A helical minibinder against a Streptomyces polyketide cyclase

The surface that this minibinder covered on a Streptomyces polyketide cyclase was largely nonpolar. Strands and loops presented a phenylalanine, prolines and methionines, a neighboring helical stretch added alanines, a leucine and another methionine, and a few charged residues bordered the patch. All structures and binding outcomes described here were predicted by computation, and none was measured.

Target sequence: MFPPSGLRSAHRNPTRRGGRMAEVSAEARIQAPAAKVWAQLTDFASHGSWNATHTSYPAGGPEPLEEGATFAENMKLMGFPAEVTWTVEELETERVLAIRGKGPMSVTVGTRYSLTPAGGATDVRIDGEFTGAAVSLMAGKLKDSATAALNESLRKLGGLVT

Starting binder, 80 residues: PSVRDLIKKLAAEFLQYMQSLIKKNGGSLDEATRKQYREMMRNFFDQVKDFIKENGGDDDEDDDAKAAEALLELFEAALA

A model of the two together, with the target as the first chain:
């Protein structure tokens, strides 16, 4: 697979017009083993109990959960409901779940959960990414709203498994 | 592309998005949903105004704001 010609540009500076991206993240140490956190994270039916941007999975979550699986989610951010069609991009049991999808207004969304054991606890990080022209319009407010949602999601996830 | 061209494109995409939400709702809106959609419209156009202030030229900011408000009025008329 050849790297795209724009990879060098995206890392340096040459096309700010093409850099229509917002990145957010949140981290928490959850006082539960990684296997327990993972079981909750990958229980897609439970996402309404902890995932602050989640509304519903209209056709259910991915079954089976595997790389390349696709599934739809209705979600809400900044008061805007959106349907996103996800693809499981990276899956490493009890360590990583990464999904990437297309939403409305030509926006691409990425979400990556990372679990790192820390004794009897787990360090959980969520990385979010939004790409597209509409992101250039609302990047600051989008970052603030998404960061708040990720932190709330981690707080609720921790509450469920502790 | 100019700030004006980007705003026109984004406004068109936003209106298509709003139309898709109306279609999913069966094409009929109760008062609460109509109020929600008006608030989404104002939210979007407030962000357009902020974007113009951050990225537009001095003289073009008033014209771009007027264009954004005209699009809001057209969409609100379509909701009635």
């Amino acid at each position: 697979m050849f790297p795209p010609s724009g990879l060098r540009s995206a890392h340096r500076n040459p096309t700010r017009r093409g850099g229509r991206m917002a990145e957010v993240s949140a981290e928490a140490r959850i006082q539960a083993p990684a296997a327990k956190v993972w079981a909750q994270l990958t229980d897609f039916a439970s996402h309404g109990s902890w995932n602050a941007t989640h509304t519903s999975y209209p056709a259910g979550g991915p079954e089976p959960l595997e790389e390349g699986a696709t599934f739809a989610e209705n979600m809400k951010l900044m008061g805007f409901p959106a349907e996103v069609t996800w693809t499981v991009e990276e899956l490493e049991t009890e360590r990583v779940l990464a999904i990437r999808g297309k939403g409305p207004m030509s926006v691409t969304v990425g979400t990556r959960y990372s679990l790192t054991p820390a004794g009897g606890a787990t360090d959980v990080r969520i990385d979010g990414e939004f790409t597209g022209a509409a992101v250039s319009l609302m990047a600051g407010k989008l970052k603030d709203s998404a960061t708040a949602a990720l932190n709330e999601s981690l707080r609720k996830l921790g509450g469920l498994v502790t | 592309p100019s700030v004006r061209d980007l705003i026109k494109k984004l406004a068109a995409e936003f209106l298509q998005y709003m139309q898709s939400l109306i279609k999913k709702n069966g094409g009929s809106l109760d008062e609460a949903t109509r109020k929600q959609y008006r608030e989404m419209m104002r939210n979007f156009f407030d962000q357009v105004k902020d974007f113009i202030k951050e990225n537009g030229g001095d003289d073009d900011e008033d014209d771009d704001a007027k264009a954004a408000e005209a699009l809001l009025e057209l969409f609100e008329a379509a909701l009635a």

On the binder's first helix, Leu10, Glu13, Phe14, Tyr17, Leu21 and Lys24 spanned the target from Ala133, past Met105, to Glu83. On its second, Met40, Asn43, Phe44, Gln47, Val48, Asp50 and Phe51 faced the region of target Phe80, Leu137 and Lys141. Each design was made from the running best, initially this sequence, and compared with it.

Design 1. If the binder underwent E13S+F51V, its complex was predicted to form less readily. Binder Ser13 still touched target Met105. Val51 kept the phenylalanine's contact with target Leu137 but exchanged Ser136 for Met138 and Lys141, while binder Phe44 and Val48 came away from Leu137. The smaller side chains may have loosened the packing around that leucine, and the pair was discarded.

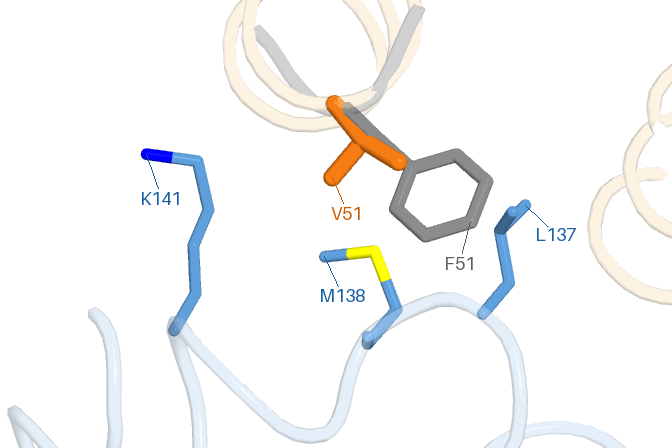
F51V beside target Leu137, Met138 and Lys141, with the old binder laid onto the new pose, the old side chain gray, the new one orange and target residues blue. Here and below, any dashes link polar atoms that lie close in one sampled model; the text counts only contacts that most of the models share.

Design 2. As long as Y17F+Q47A was included, the binder was expected to underperform the running best. Lacking the hydroxyl, binder Phe17 stayed against target Pro104 but lost the hydrogen bond to the Pro81 backbone. Binder Ala47 touched target Met138 in place of Leu137 and Lys141, and binder Asn43 lost its bond to the target's Met78 backbone. The missing hydrogen bonds were a plausible cause.

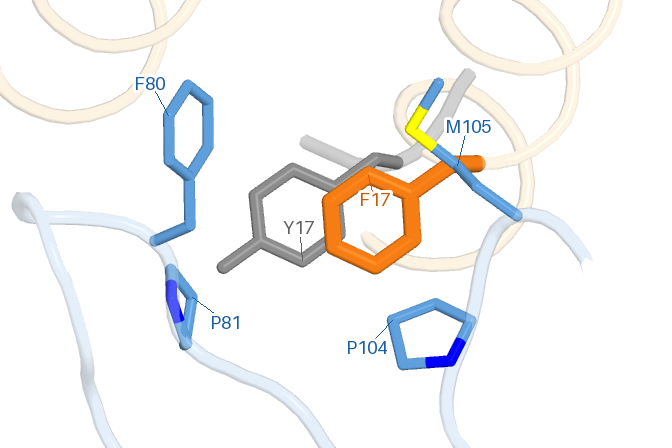
Y17F with target Phe80, Pro81, Pro104 and Met105.

Design 3. For L10V+F51Y against the running best, the prediction was better binding. Binder Val10 gave up target Met105 but kept Ala133, Ala134 and Leu137, and Tyr51 held target Leu137 while leaving Ser136. Binder Leu6 and Lys9 now reached target Ala133, although binder Phe44 eased off Leu137. The shorter valine may have let the first helix settle closer, but neither replacement was tested alone. Both were carried forward.

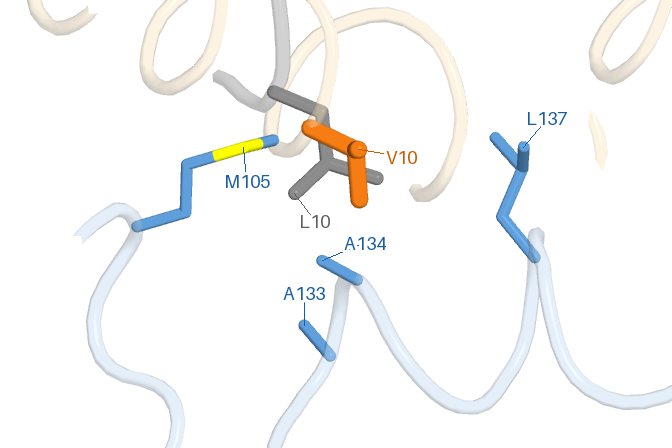
L10V with target Met105, Ala133, Ala134 and Leu137.

Design 4. Modeling suggested that, upon F14L+F44V+D50I, the binder lost much of its affinity. Binder Leu14 still met target Phe80 and Met105, Val44 rested on target Met138 where phenylalanine had made only glancing contacts, and position 50 had no lasting partner before or after. Despite new contacts elsewhere, binder Asn43 and Val48 lost their packing against target Phe80 and Leu137, respectively. The two aromatic rings may have supported their neighbors in the binder.

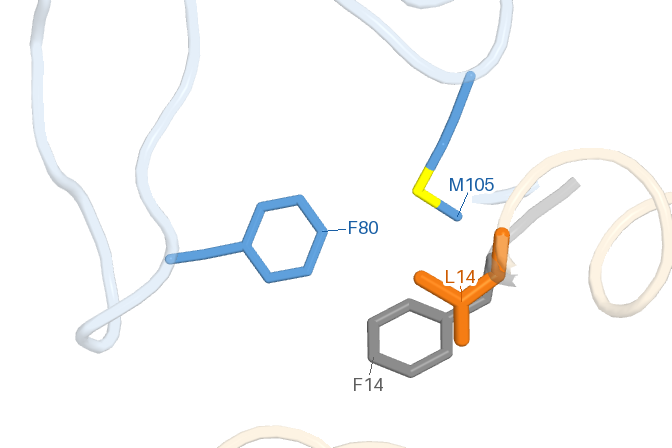
F14L with target Phe80 and Met105.

Design 5. What was modeled here was I7F+E13H+Q47T, and it appeared to impair binding severely. Binder Ile7 had grazed target Leu137, Glu13 had lain against target Met105, and Gln47 against target Met138 and Lys141. The variant could not be placed reliably on the target, so there were no new contacts to explain the loss.

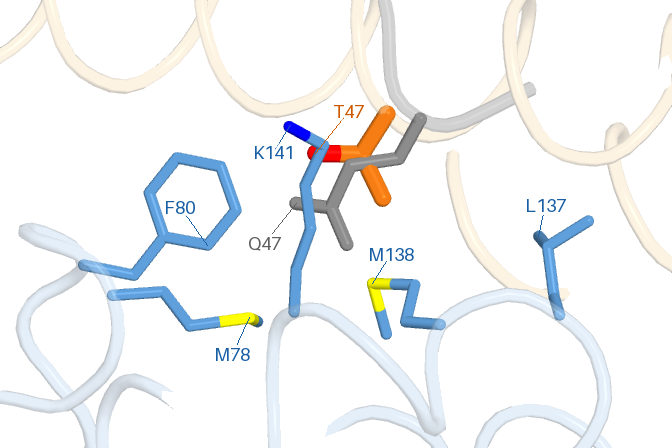
Q47T with target Met78, Phe80, Leu137, Met138 and Lys141.

Design 6. If the binder underwent I7V+D50E, its complex was predicted to form about as readily as before. Binder Val7 brushed target Leu137 as isoleucine had. The longer Glu50 formed a salt bridge with target Lys141, while binder Tyr17 lost contact with target Phe80. A salt bridge at the rim competes with water, which may explain the lack of net benefit. The running best stayed as it was.

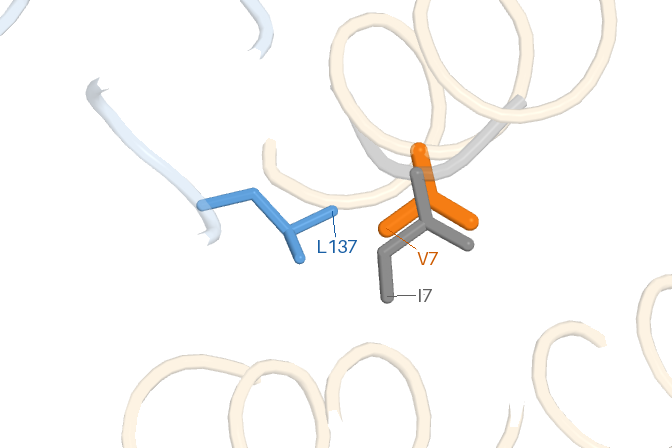
I7V beside target Leu137.

Design 7. As long as it carried L21I+D50N+Y51W, the binder was expected to fall far short of the running best. Binder Leu21 had lightly touched target Pro81, Asp50 had lacked a steady partner, and Tyr51 had leaned on target Leu137. No dependable complex emerged. Tryptophan may have been too bulky at position 51, though the other replacements could have contributed.

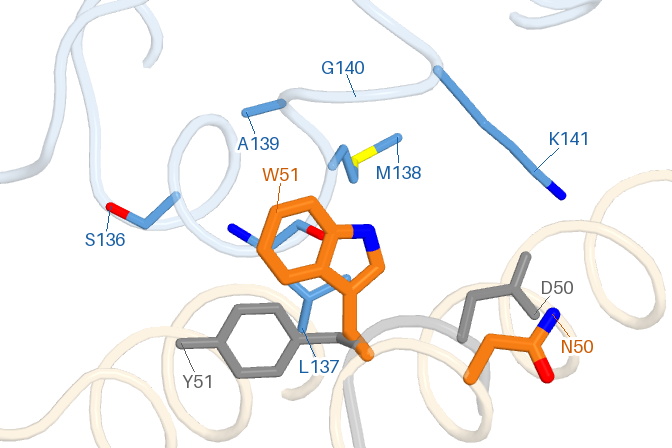
Y51W+D50N near target Ser136 through Lys141, with the variant laid onto the earlier design's pose.

Design 8. For V10L+E13D+Y51M against the running best, the prediction was far worse binding, with no trustworthy bound arrangement. Binder Val10 and Tyr51 had shared target Leu137, and Glu13 had covered target Met105. Leucine at position 10 had allowed a complex in the starting design, so the shorter acid at 13, the missing ring at 51 or the combination seemed a likelier cause than leucine alone.

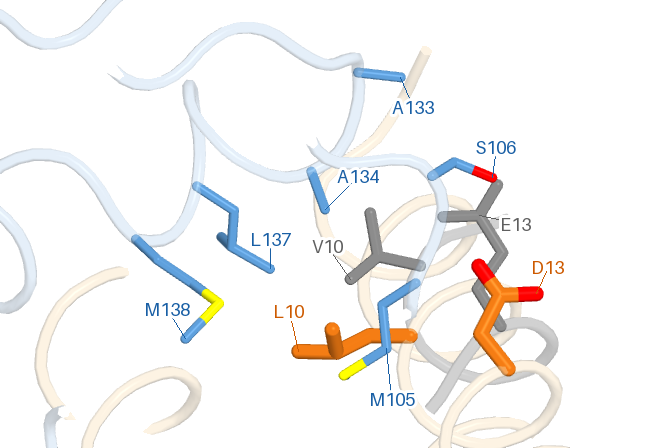
V10L+E13D with target Met105, Ala133, Ala134 and Leu137.

Design 9. Modeling suggested that, upon K8I+E13Q+M41I, the binder gained affinity for the target. Binder Gln13 lay against target Met105 as glutamate had, and positions 8 and 41 made no persistent target contact in either form. The contacts therefore did not explain the gain. A neutral amide may have suited the methionine better than a charge, or the isoleucines may have steadied the binder's fold. All three replacements were carried forward.

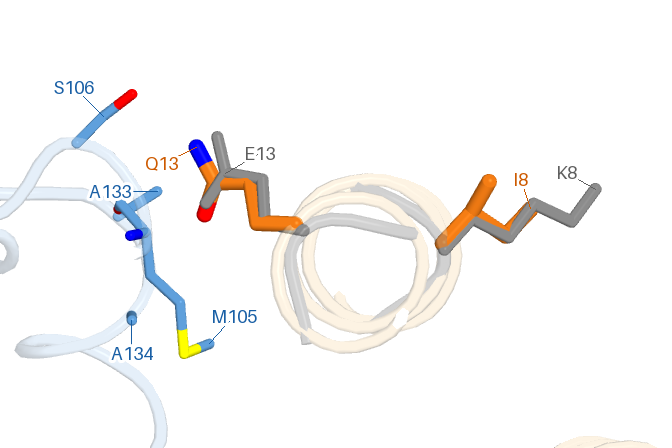
E13Q+K8I with target Met105, Ser106, Ala133 and Ala134.

Design 10. What was modeled here was K9L+Q13Y, and it appeared to weaken binding greatly. Binder Lys9 had touched target Ala133 while lying near the like charge of Arg20, and Gln13 had met target Met105. Any relief from removing the positive charge was apparently outweighed, perhaps by crowding from a ring at position 13. The variant's placement was too uncertain to tell.

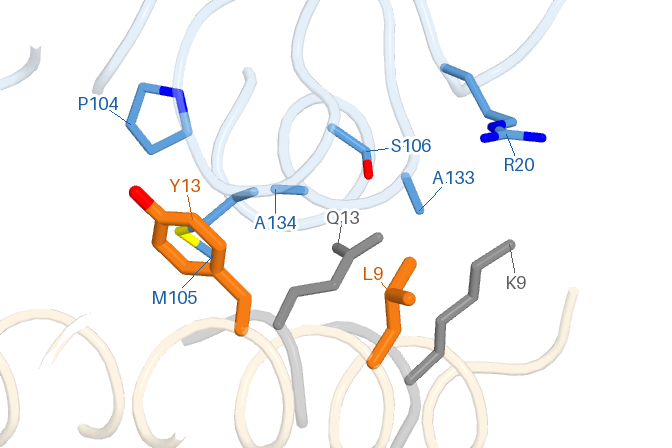
Q13Y+K9L near target Arg20, Met105 and Ala133, with the variant laid onto the earlier design's pose.

Design 11. If the binder underwent M40L+R42E+Q47I, its complex was predicted to form about as readily as that of the running best. Binder Leu40 preserved the contacts with target Phe80 and Pro81, and position 42 remained unengaged. Binder Ile47 kept target Met138 and Lys141 and added Met78 and Phe80, while binder Phe44 took over from Val48 against target Leu137. Broader nonpolar contact brought no evident advantage, and the replacements were not kept.

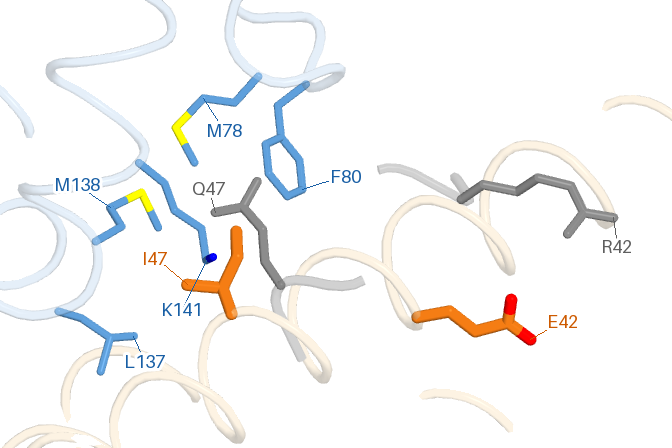
Q47I+R42E with target Met78, Phe80, Met138 and Lys141.

Design 12. As long as F14H+L21W+K24A was included, the binder was expected to trail the running best by a wide margin. Binder Phe14 had nestled against target Phe80 and Met105, Leu21 had met target Pro81, and Lys24 had formed a salt bridge with target Glu83. No credible complex was obtained. A polar ring in a greasy site, added bulk and a deleted charge could each have done harm.

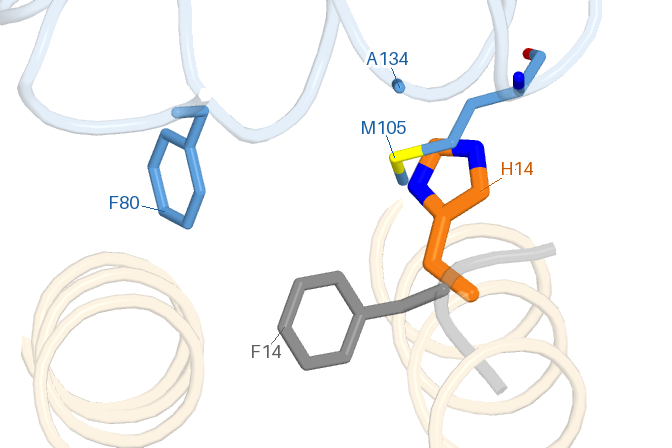
F14H near target Phe80, Met105 and Ala134, with the variant laid onto the earlier design's pose.

Design 13. For Y17L+N43Q+D50E against the running best, the prediction was much weaker binding, and the binder's position was unresolved. Binder Tyr17 and Asn43 had hydrogen-bonded to the target backbone at Pro81 and Met78. A leucine side chain cannot make such a bond, and glutamine moves the amide farther out. Since D50E had been tolerated in design 6, the other two replacements were the likelier causes.

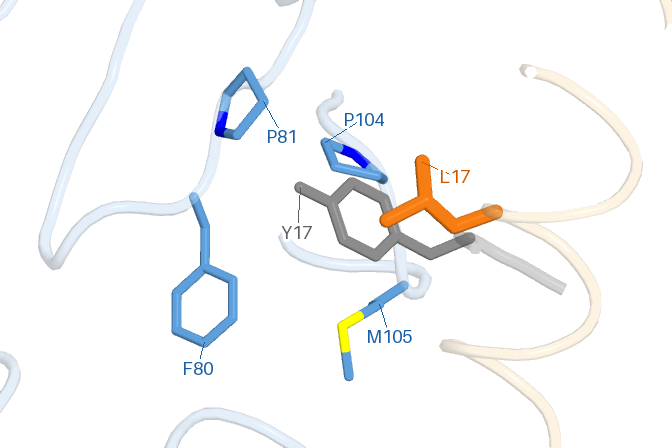
Y17L near target Phe80, Pro81, Pro104 and Met105, with the variant laid onto the earlier design's pose.

Design 14. Modeling suggested that, upon Q13A+V48S, the binder lost a great deal of affinity. Binder Ala13 still touched target Met105, but Ser48 only skimmed target Leu137, where valine had packed. Binder Phe44 gained contact with that leucine, while Lys9 left target Ala133, and Tyr17 and Asn43 left target Phe80. Two smaller side chains, one newly polar, seemed to have loosened the fit of both helices.

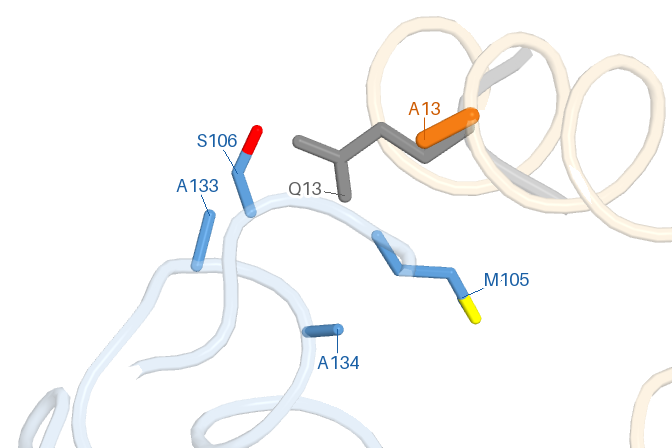
Q13A with target Met105, Ser106, Ala133 and Ala134.

Design 15. What was modeled here was I7H+Q13I+F44I, and it appeared to damage binding badly, leaving no reliable pose. Binder Gln13 had rested on target Met105, whereas binder Ile7 and Phe44 had made only marginal contact. Those nonpolar residues may have mattered more for the binder's own packing, but their effects could not be separated from that of position 13.

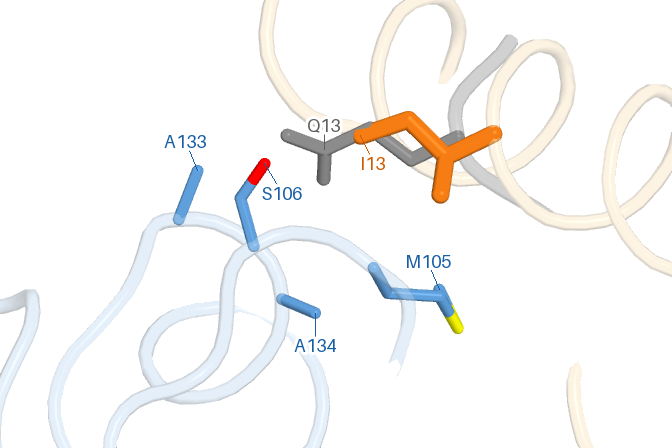
Q13I near target Met105, Ser106, Ala133 and Ala134, with the variant laid onto the earlier design's pose.

Design 16. If the binder underwent L6F+V10E+Q47I, its complex was predicted to form less readily. Binder Phe6 added target Leu137 to its contact with Ala133, Ile47 traded target Lys141 for Phe80 and Leu137, and Gln13 gained a hydrogen bond to target Ser106. Binder Glu10 kept valine's partners, target Ala133, Ala134 and Leu137. Placing a charge among those nonpolar residues probably cost more than the new contacts repaid, although V10E was not tested alone.

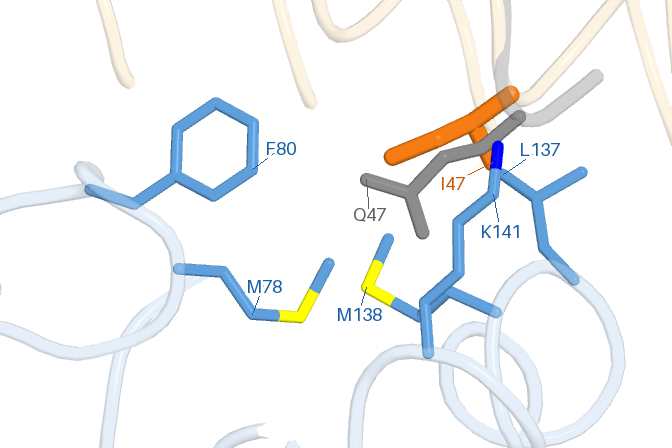
Q47I with target Met78, Phe80, Leu137, Met138 and Lys141.

Design 17. As long as it carried Q13A+Q36Y, the binder was expected to bind far more weakly than the running best. Binder Gln13 had lain on target Met105, Gln36 had made no stable contact, and the variant found no convincing placement. Design 14 had also contained Q13A and fared poorly, which suggested, without proving, that alanine was too small at this position.

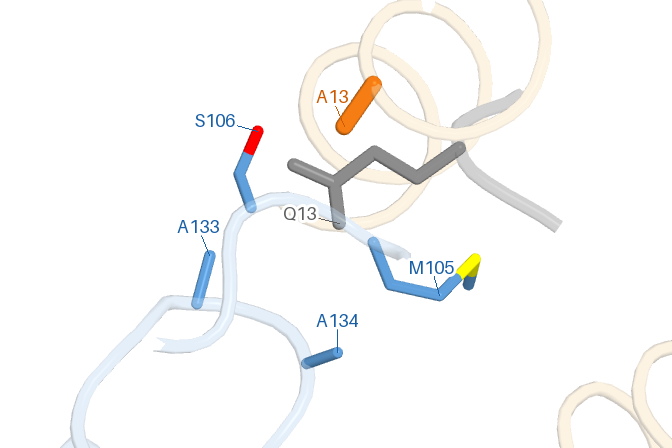
Q13A beside target Met105, Ser106, Ala133 and Ala134.

The best design overall was design 9, which differed from the start by K8I+L10V+E13Q+M41I+F51Y. It was predicted to bind far better than the starting binder, and its interface was modeled with confidence.

Final sequence: PSVRDLIIKVAAQFLQYMQSLIKKNGGSLDEATRKQYREMIRNFFDQVKDYIKENGGDDDEDDDAKAAEALLELFEAALA

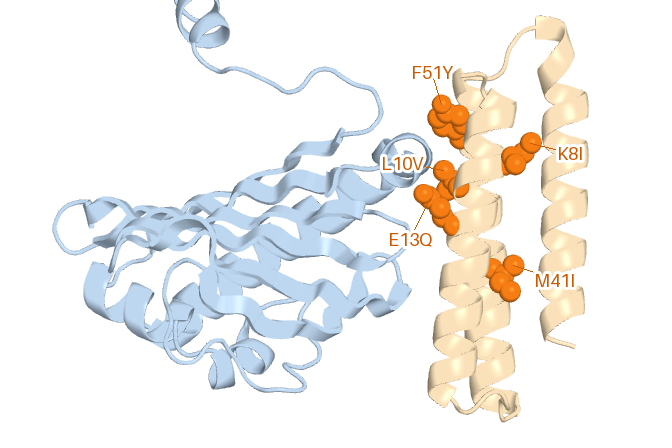
The whole final complex, with the target pale blue, the binder pale orange and the side chains that differ from the start as orange spheres.

The predictions favored a binder that covered the target's Phe80, Met105 and Leu137 with well-fitted, uncharged side chains. On the binder's first helix, that meant a compact valine at 10 against target Ala133, Ala134 and Leu137, glutamine at 13 over Met105, and phenylalanine at 14 against Phe80 and Met105. On the second, it meant methionine or leucine at 40 over target Phe80 and Pro81, with valine at 48 and tyrosine at 51 on Leu137. Polar anchors completed the fit: binder Tyr17 and Asn43 bonded to the target backbone, and binder Lys24 paired with target Glu83.

The predictions were indifferent to designs that added a salt bridge at binder position 50 or wider nonpolar contact at 47 alongside mild or peripheral changes. They disfavored designs that removed the backbone hydrogen bonds, put charge or polarity at 10, 14 or 48, shrank the rings at 14, 44 or 51, placed tryptophan at 21 or 51, or gave position 13 a short, branched or aromatic side chain. Because every design combined replacements, these preferences remained inferences about the individual positions.